The target is the head-tail adaptor protein of Pseudovibrio exalbescens.

Target sequence: MGAGKFDTPMTLSAPSVSLAPTGDDETVYLPQAVVWAQVRPRRVAATPQAGRLQETTGYTVRLRYRADVLPGWLLEAGPLRLRVETVVDPDQRTRVLDLTCRQLEEAS

Starting binder, a 90-residue minibinder: SRRFWEYLAYDLDTGEIRVIQMPSDVRLTEEQVERLLEIARRLIREGGRPGSSTFERENIDPLRVLRVFILRDDDDPNAVVIAFRLEADD

This is the structural model for those sequences.
Amino acid sequence: MGAGKFDTPMTLSAPSVSLAPTGDDETVYLPQAVVWAQVRPRRVAATPQAGRLQETTGYTVRLRYRADVLPGWLLEAGPLRLRVETVVDPDQRTRVLDLTCRQLEEAS
Amino acid sequence: SRRFWEYLAYDLDTGEIRVIQMPSDVRLTEEQVERLLEIARRLIREGGRPGSSTFERENIDPLRVLRVFILRDDDDPNAVVIAFRLEADD
């Protein structure tokens, strides 16, 4: 931990409900801060195999503790877009957060 | 098109602006970086604060600036980050 670093700057964004022209909800992400993260993939995109559906690649992200991060929030670094699925304070000491995230498709 | 973030760090004590290096597939030319610095300096001069944003309508050929945010650096209370949402054509 001492030599390990929170060295990846990421834009942390909160989801906001927006009006869709069709009446469907559309999620807009509002940046809240740049955070410095430890980012690790849980699974690299797998090669297709017969009879099997492939899932989106997941990531684990560690941040310094903050109280506002919730499932549904977004983390971005370069083209990487990660939607937060779980938020855990692993030792309940308000020092770090461990996030599990799912990679989203590129925006456009 | 591809969208991505670029960041400049502005030190509130010294006034220095520096590029935060990112692992990225998109390489900016020195001219493009200078244009981002110019935008950042202007926004700071105009009184931008963390939590503010502006729709910037400049093209930094071939990149397009979609929006610029002034955000807190979660690790450094003496710095703010000017975060550029950029778009590159395919």

All structures and binding changes described here are computational predictions, not experimental observations.

The first variant is Asp73Glu, in a binder loop where the aspartate hydrogen-bonds to the target's Trp36. It underperforms the starting design in silico. No reliable pose emerges, but the extra methylene may carry the carboxylate past its partner.

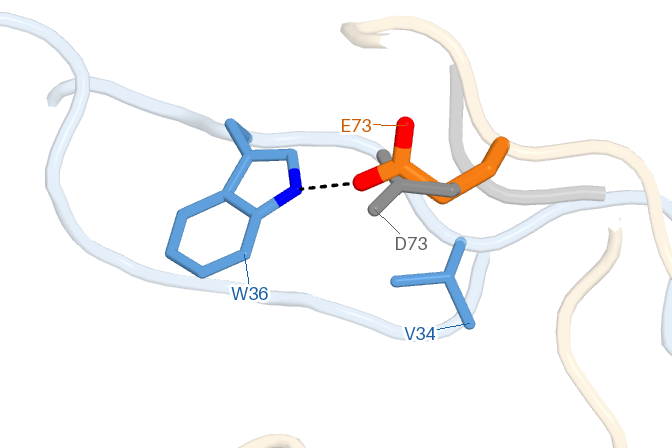
Asp73Glu near the target's Val34 and Trp36, with the old side chain in gray, the new one in orange and target residues in blue. Here and below, any dashes link polar atoms that lie close in one sampled model; the text counts only contacts that most of the models share.

Asp75Ser changes a residue in the same loop that rests against the target's Trp36 and Arg64 and forms a salt bridge with the arginine. Predicted binding is reduced. Serine packs and hydrogen-bonds with Trp36 but loses Arg64, while the binder's Pro23 picks up the target's Ala77 and Gly78. So short a side chain may cover this patch too sparsely.

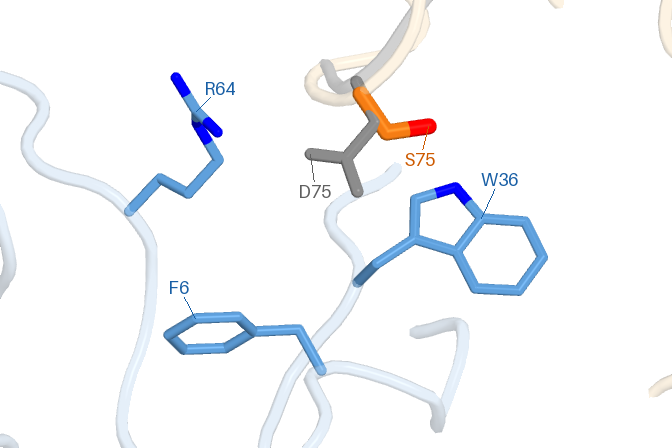
Asp75Ser beside the target's Phe6, Trp36 and Arg64.

Phe4Asp + Val81Leu alters two binder strands. Phe4 grazes the target's Gly78, and Val81 packs against its Val34. The variant is predicted to bind much more weakly, and its placement is uncertain. Losing the ring or crowding Val34 could each be responsible.

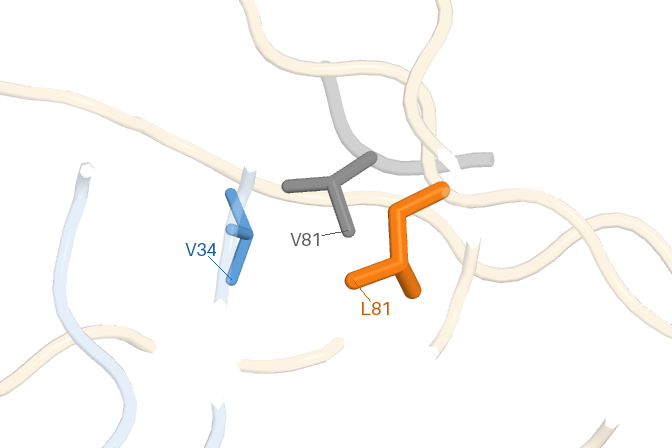
Val81Leu beside the target's Val34.

Next is Met22Ile + Asp75Trp. The binder's loop residue Met22 lies against the target's Pro9 and Ala77, and Asp75 against Trp36 and Arg64. This pair is predicted to bind worse. With two edits and no dependable pose, the cause stays open.

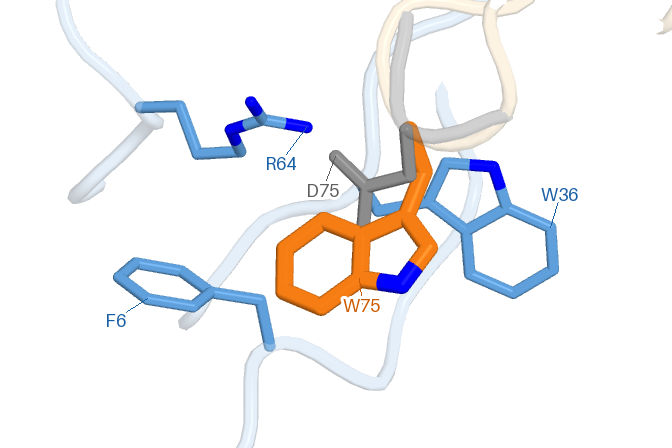
Asp75Trp with the target's Phe6, Trp36 and Arg64.

Phe69Ile replaces a ring on the binder's fifth strand that packs against the target's Pro31. Predicted binding is sharply reduced. The model cannot place the binder with confidence. Aromatic faces stack well on proline, which a branched aliphatic side chain probably cannot imitate.

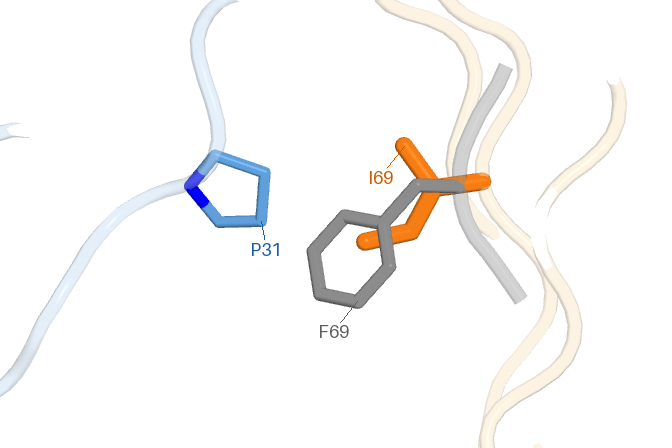
Phe69Ile next to the target's Pro31.

Leu71Asn + Arg72Glu covers the end of that strand and the start of the next loop. Leu71 contacts the target's Pro31 and Ala33, and Arg72 makes a backbone-to-backbone hydrogen bond with its Val34. The variant underperforms badly in silico, with no settled pose. A polar amide on a nonpolar patch is a plausible cause, although the charge reversal may also matter.

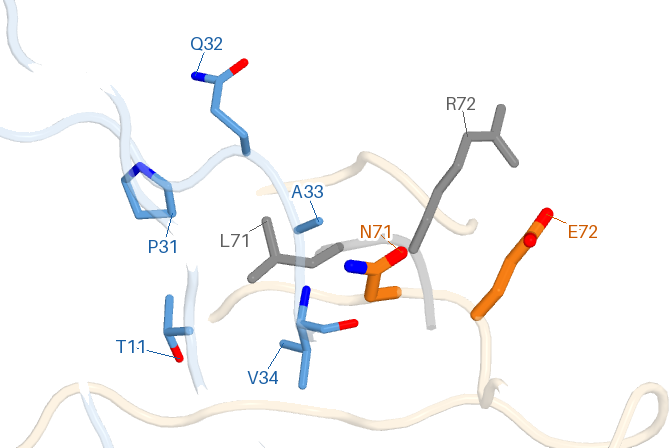
Leu71Asn + Arg72Glu with the target's Thr11 and Pro31 to Val34.

In Ser1Thr + Asp73Val, the binder's first residue starts out brushing the target's Ser108, and Asp73 hydrogen-bonded to Trp36. Predicted binding is essentially unchanged, and the starting design stays in place. Thr1 makes no lasting contact, and Val73 packs on Trp36. The binder's Asp75 loses its own packing there, and its Pro23 gains the target's Ala77. Nonpolar contact from a compact residue may substitute for the hydrogen bond.

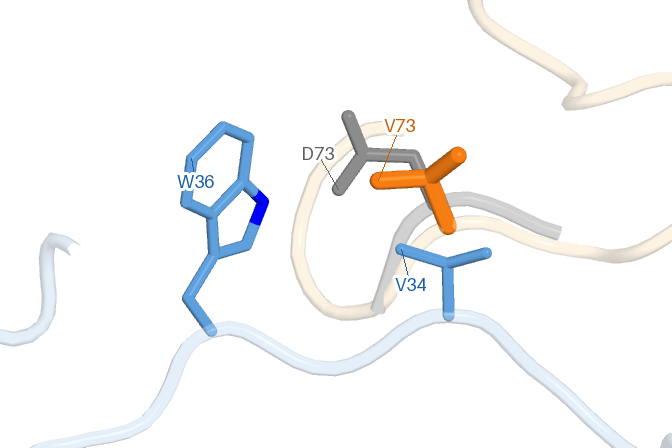
Asp73Val near the target's Val34 and Trp36.

Gln21Ile edits a binder loop residue that only skims the target's Pro9. It outperforms the starting design in silico and becomes the best design so far. The isoleucine has no steady contact with the target, so the effect is probably indirect. The binder's first strand sits differently: Phe4 gains the target's Pro79, and Trp5 forms a backbone hydrogen bond with Gly78 while leaving Pro31.

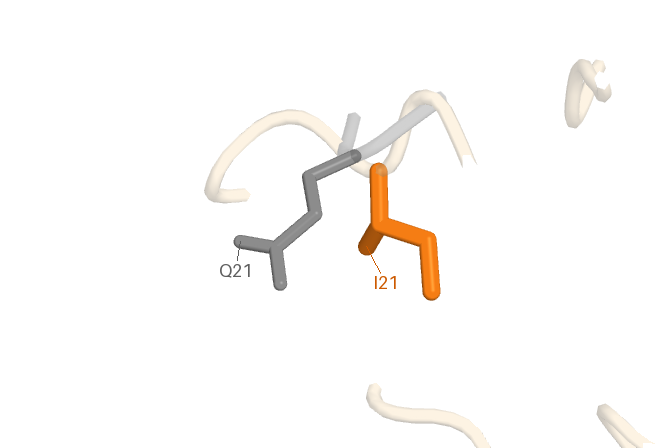
Gln21Ile, with no target residue close enough to draw.

On this new background comes Phe4Thr + Asp73Ala. Phe4 now packs on the target's Gly78 and Pro79, and Asp73 still hydrogen-bonds to Trp36. The variant is predicted to bind far worse, and its pose is unreliable. Both edits shrink a contacting side chain, so neither can be singled out, though both variants lacking Phe4 fare very poorly.

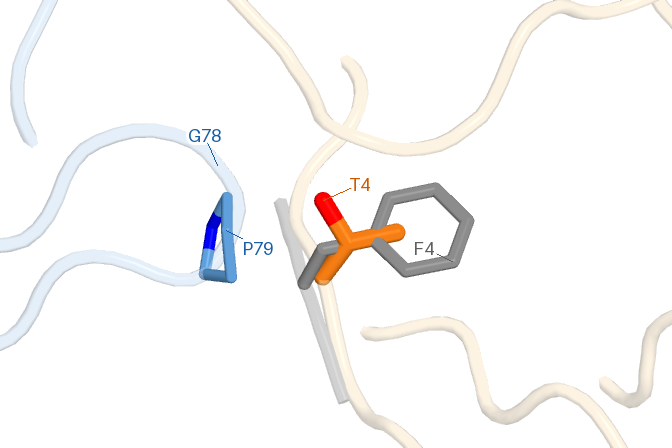
Phe4Thr by the target's Gly78 and Pro79, with the variant laid onto the earlier design's pose.

Asp74Glu lengthens a binder loop residue that pairs backbones with the target's Val34, packs on Val35 and forms a salt bridge with Arg66. Predicted binding is greatly reduced. No trustworthy pose is found. Since the charge is retained, side-chain length or the loop's shape probably matters more here.

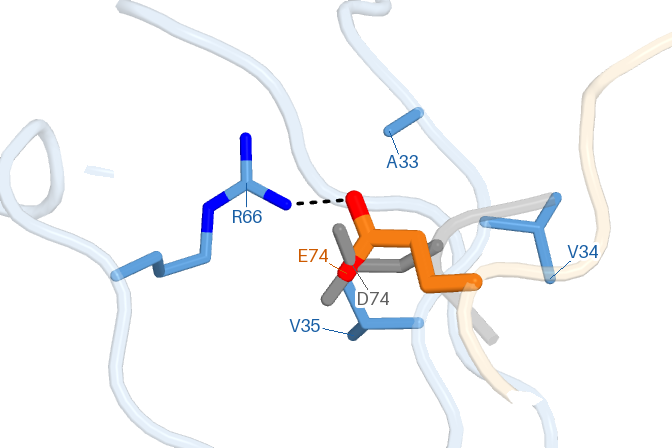
Asp74Glu with the target's Ala33, Val34, Val35 and Arg66.

Arg2Leu + Asp75Arg combines a first-strand position that has no steady target contact with the aspartate that touches the target's Trp36 and pairs with Arg64. The variant is predicted to bind more tightly, and both edits are carried forward. Leu2 lightly touches the target's Pro79, and Arg75 packs on Trp36 without the salt bridge. The binder's Asp74 gives up Arg66 and gains hydrogen bonds to the target's Trp36 and Arg64. Arginine's long side chain may suit the indole surface, but the credit cannot be divided between the edits.

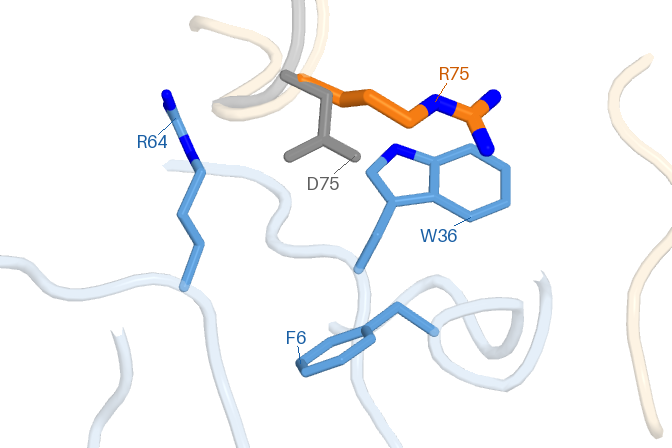
Asp75Arg beside the target's Phe6, Trp36 and Arg64.

Leu71Lys changes the binder leucine that now spans the target's Pro31, Ala33 and Val34. It underperforms the best design so far by a wide margin in silico. The pose is doubtful, but burying a charge on this nonpolar patch is likely to be costly, in line with the earlier variant containing Asn71.

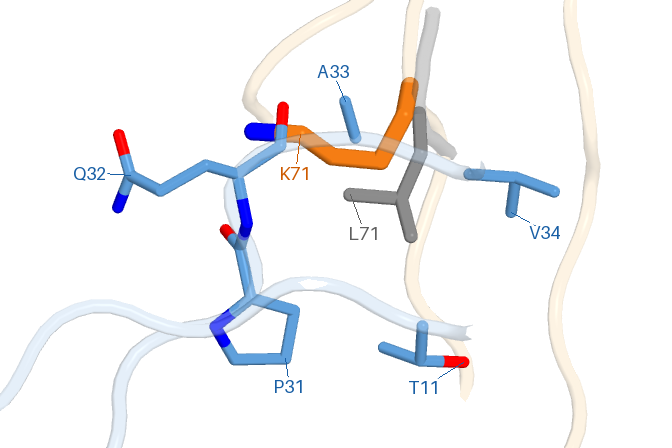
Leu71Lys with the target's Thr11 and Pro31 to Val34, the variant laid onto the earlier design's pose.

Arg72Tyr edits a binder residue whose contact with the target's Val34 runs through the backbone. The variant is predicted to bind more weakly. That hydrogen bond survives, but the one from the binder's Trp5 to the target's Gly78 disappears. A rigid ring may shift the binder slightly, though the local contacts do not show how.

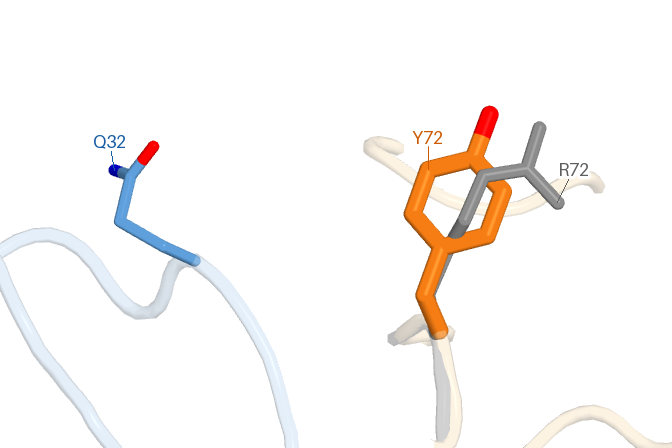
Arg72Tyr near the target's Gln32.

Asp74Tyr replaces the binder aspartate that touches the target's Val35 and hydrogen-bonds with Val34, Trp36 and Arg64. Predicted binding is reduced drastically, and the binder has no convincing placement. Together with the glutamate result, this suggests a loop position that accommodates larger side chains poorly.

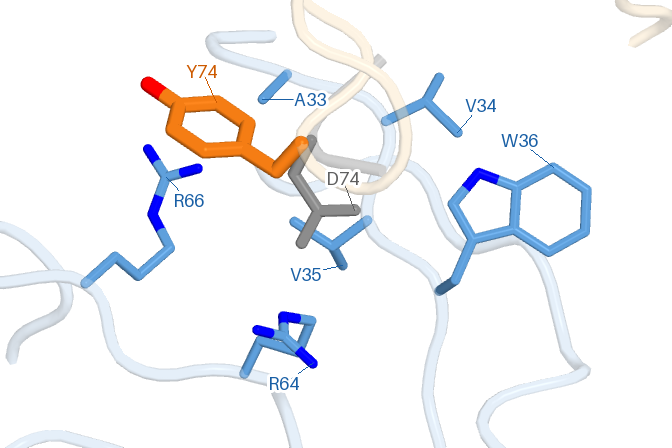
Asp74Tyr among the target's Ala33 to Trp36, Arg64 and Arg66.

Trp5Met alters the binder's first strand. The tryptophan packs against the target's Thr11, Pro31 and Glu76, hydrogen-bonds to Glu76 and pairs backbones with Gly78. The variant is predicted to bind much worse. Methionine only grazes Glu76. The binder's Phe4 loses the target's Gly78 and Pro79, and its Tyr7 trades packing on Pro9 for Thr11. The indole probably anchors the whole strand.

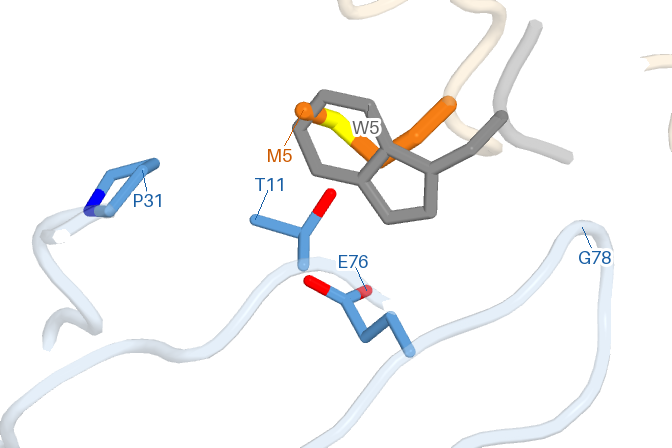
Trp5Met with the target's Thr11, Pro31, Glu76 and Gly78.

Phe69Leu returns to the binder ring resting on the target's Pro31. It strongly underperforms in silico. Leucine still packs on the proline, so the pattern of contacts does not explain the loss. With isoleucine also faring badly, the flat aromatic face seems to matter beyond hydrophobicity alone.

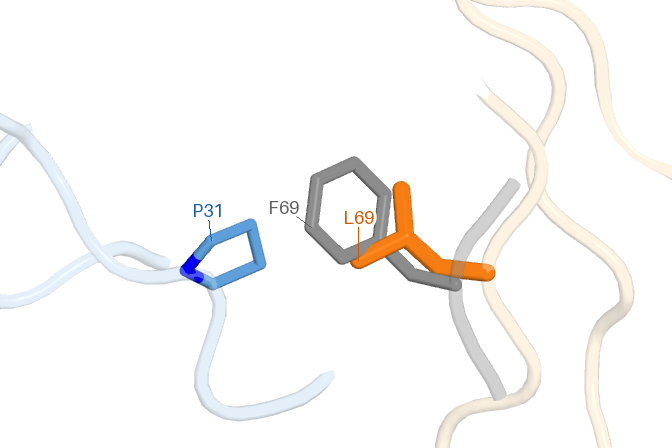
Phe69Leu next to the target's Pro31.

Trp5Tyr puts a different aromatic where the binder's tryptophan meets the target's Thr11, Pro31, Glu76 and Gly78. The variant is predicted to bind far more weakly. Tyrosine keeps Pro31 and hydrogen-bonds to the backbone of the target's Tyr29, but loses the other partners, and the binder's Phe4 slips off Pro79. The indole's breadth and its hydrogen bond to Glu76 may both be needed.

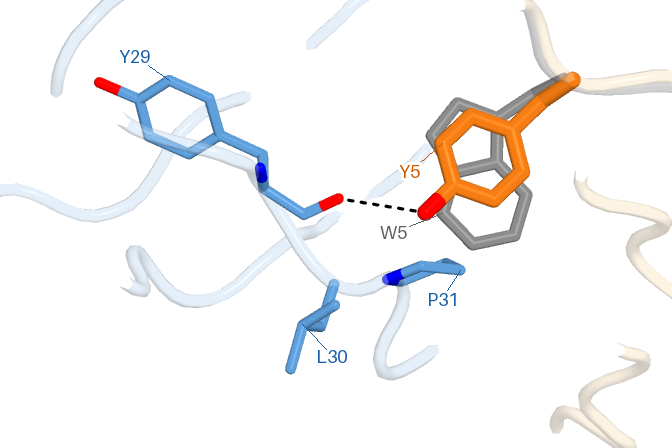
Trp5Tyr with the target's Tyr29, Leu30 and Pro31, the old binder laid onto the new pose.

Arg72Met again changes the binder residue that pairs backbones with the target's Val34. Predicted binding is about the same, and the edit is not kept. The hydrogen bond persists. The positive charge appears dispensable, and a flexible chain seems better tolerated than tyrosine's ring.

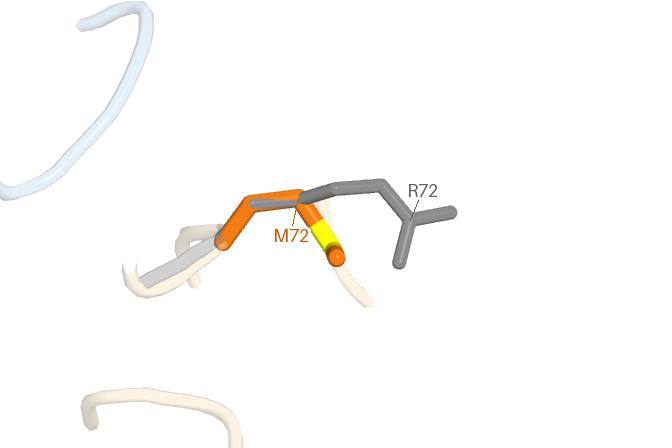
Arg72Met, with no target residue near enough to draw.

Met22Gln edits a binder loop residue that packs on the target's Pro9. Predicted binding is improved, and the edit is kept. Glutamine only brushes Pro9 and Gly78, while the binder's Tyr7 gains a hydrogen bond to the backbone of the target's Glu76. The benefit may come from letting Tyr7 settle, more than from the glutamine's own contacts.

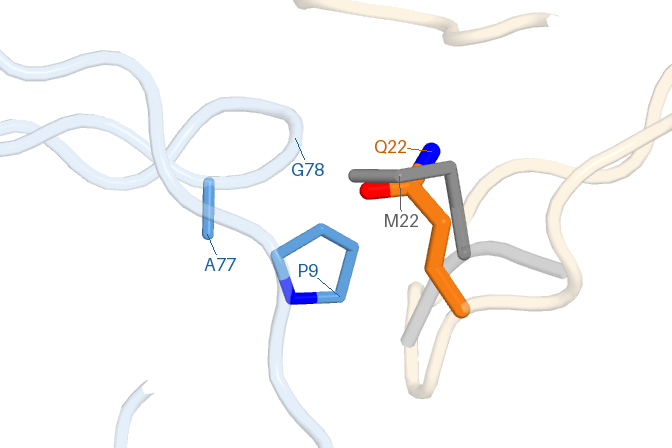
Met22Gln near the target's Pro9, Ala77 and Gly78.

The best design overall carries Arg2Leu + Gln21Ile + Met22Gln + Asp75Arg. It is predicted to bind far better than the starting design, with a confidently modelled interface.

Final sequence: SLRFWEYLAYDLDTGEIRVIIQPSDVRLTEEQVERLLEIARRLIREGGRPGSSTFERENIDPLRVLRVFILRDDRDPNAVVIAFRLEADD

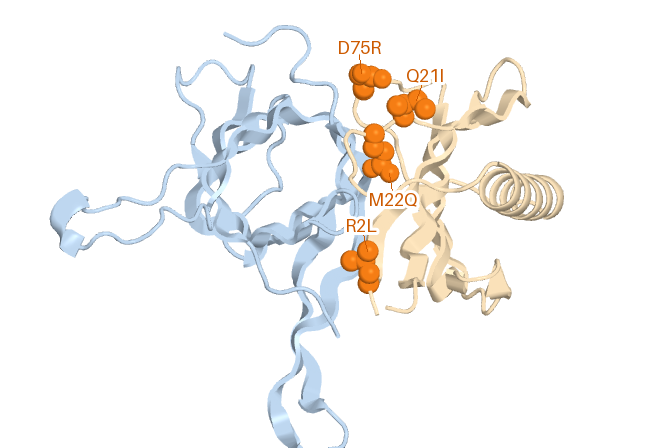
The final complex, with the target in pale blue, the binder in pale orange and the side chains that differ from the start as orange spheres.

For this target, the predictions favor an aromatic and nonpolar core held in register by hydrogen bonds. The binder's Trp5 serves the target's Thr11, Glu76 and Gly78, Phe69 covers Pro31, and Leu71 spans Pro31, Ala33 and Val34. Phe4 on the target's Gly78 and Pro79 and Val81 on its Val34 look worth keeping, although they change only in paired edits. The binder's Tyr7, Ile20 and Arg85 are untested, but add packing around the target's Pro9, hydrogen bonds to Thr11 and a salt bridge with Glu76.

Along the target's Val34 to Trp36, the predictions favor backbone pairing from binder positions 72 and 74, with a flexible side chain at 72, a compact one at 73 and aspartate at 74. Arginine at 75, alongside Leu2, does well without a salt bridge to the target's Arg64. The predicted gains arise around the edges of the core, including isoleucine at binder position 21 and glutamine at 22. The changes to avoid are smaller side chains at 5, aliphatic replacements at 69, polar or charged residues at 71, a ring at 72 and longer side chains at 73 or 74.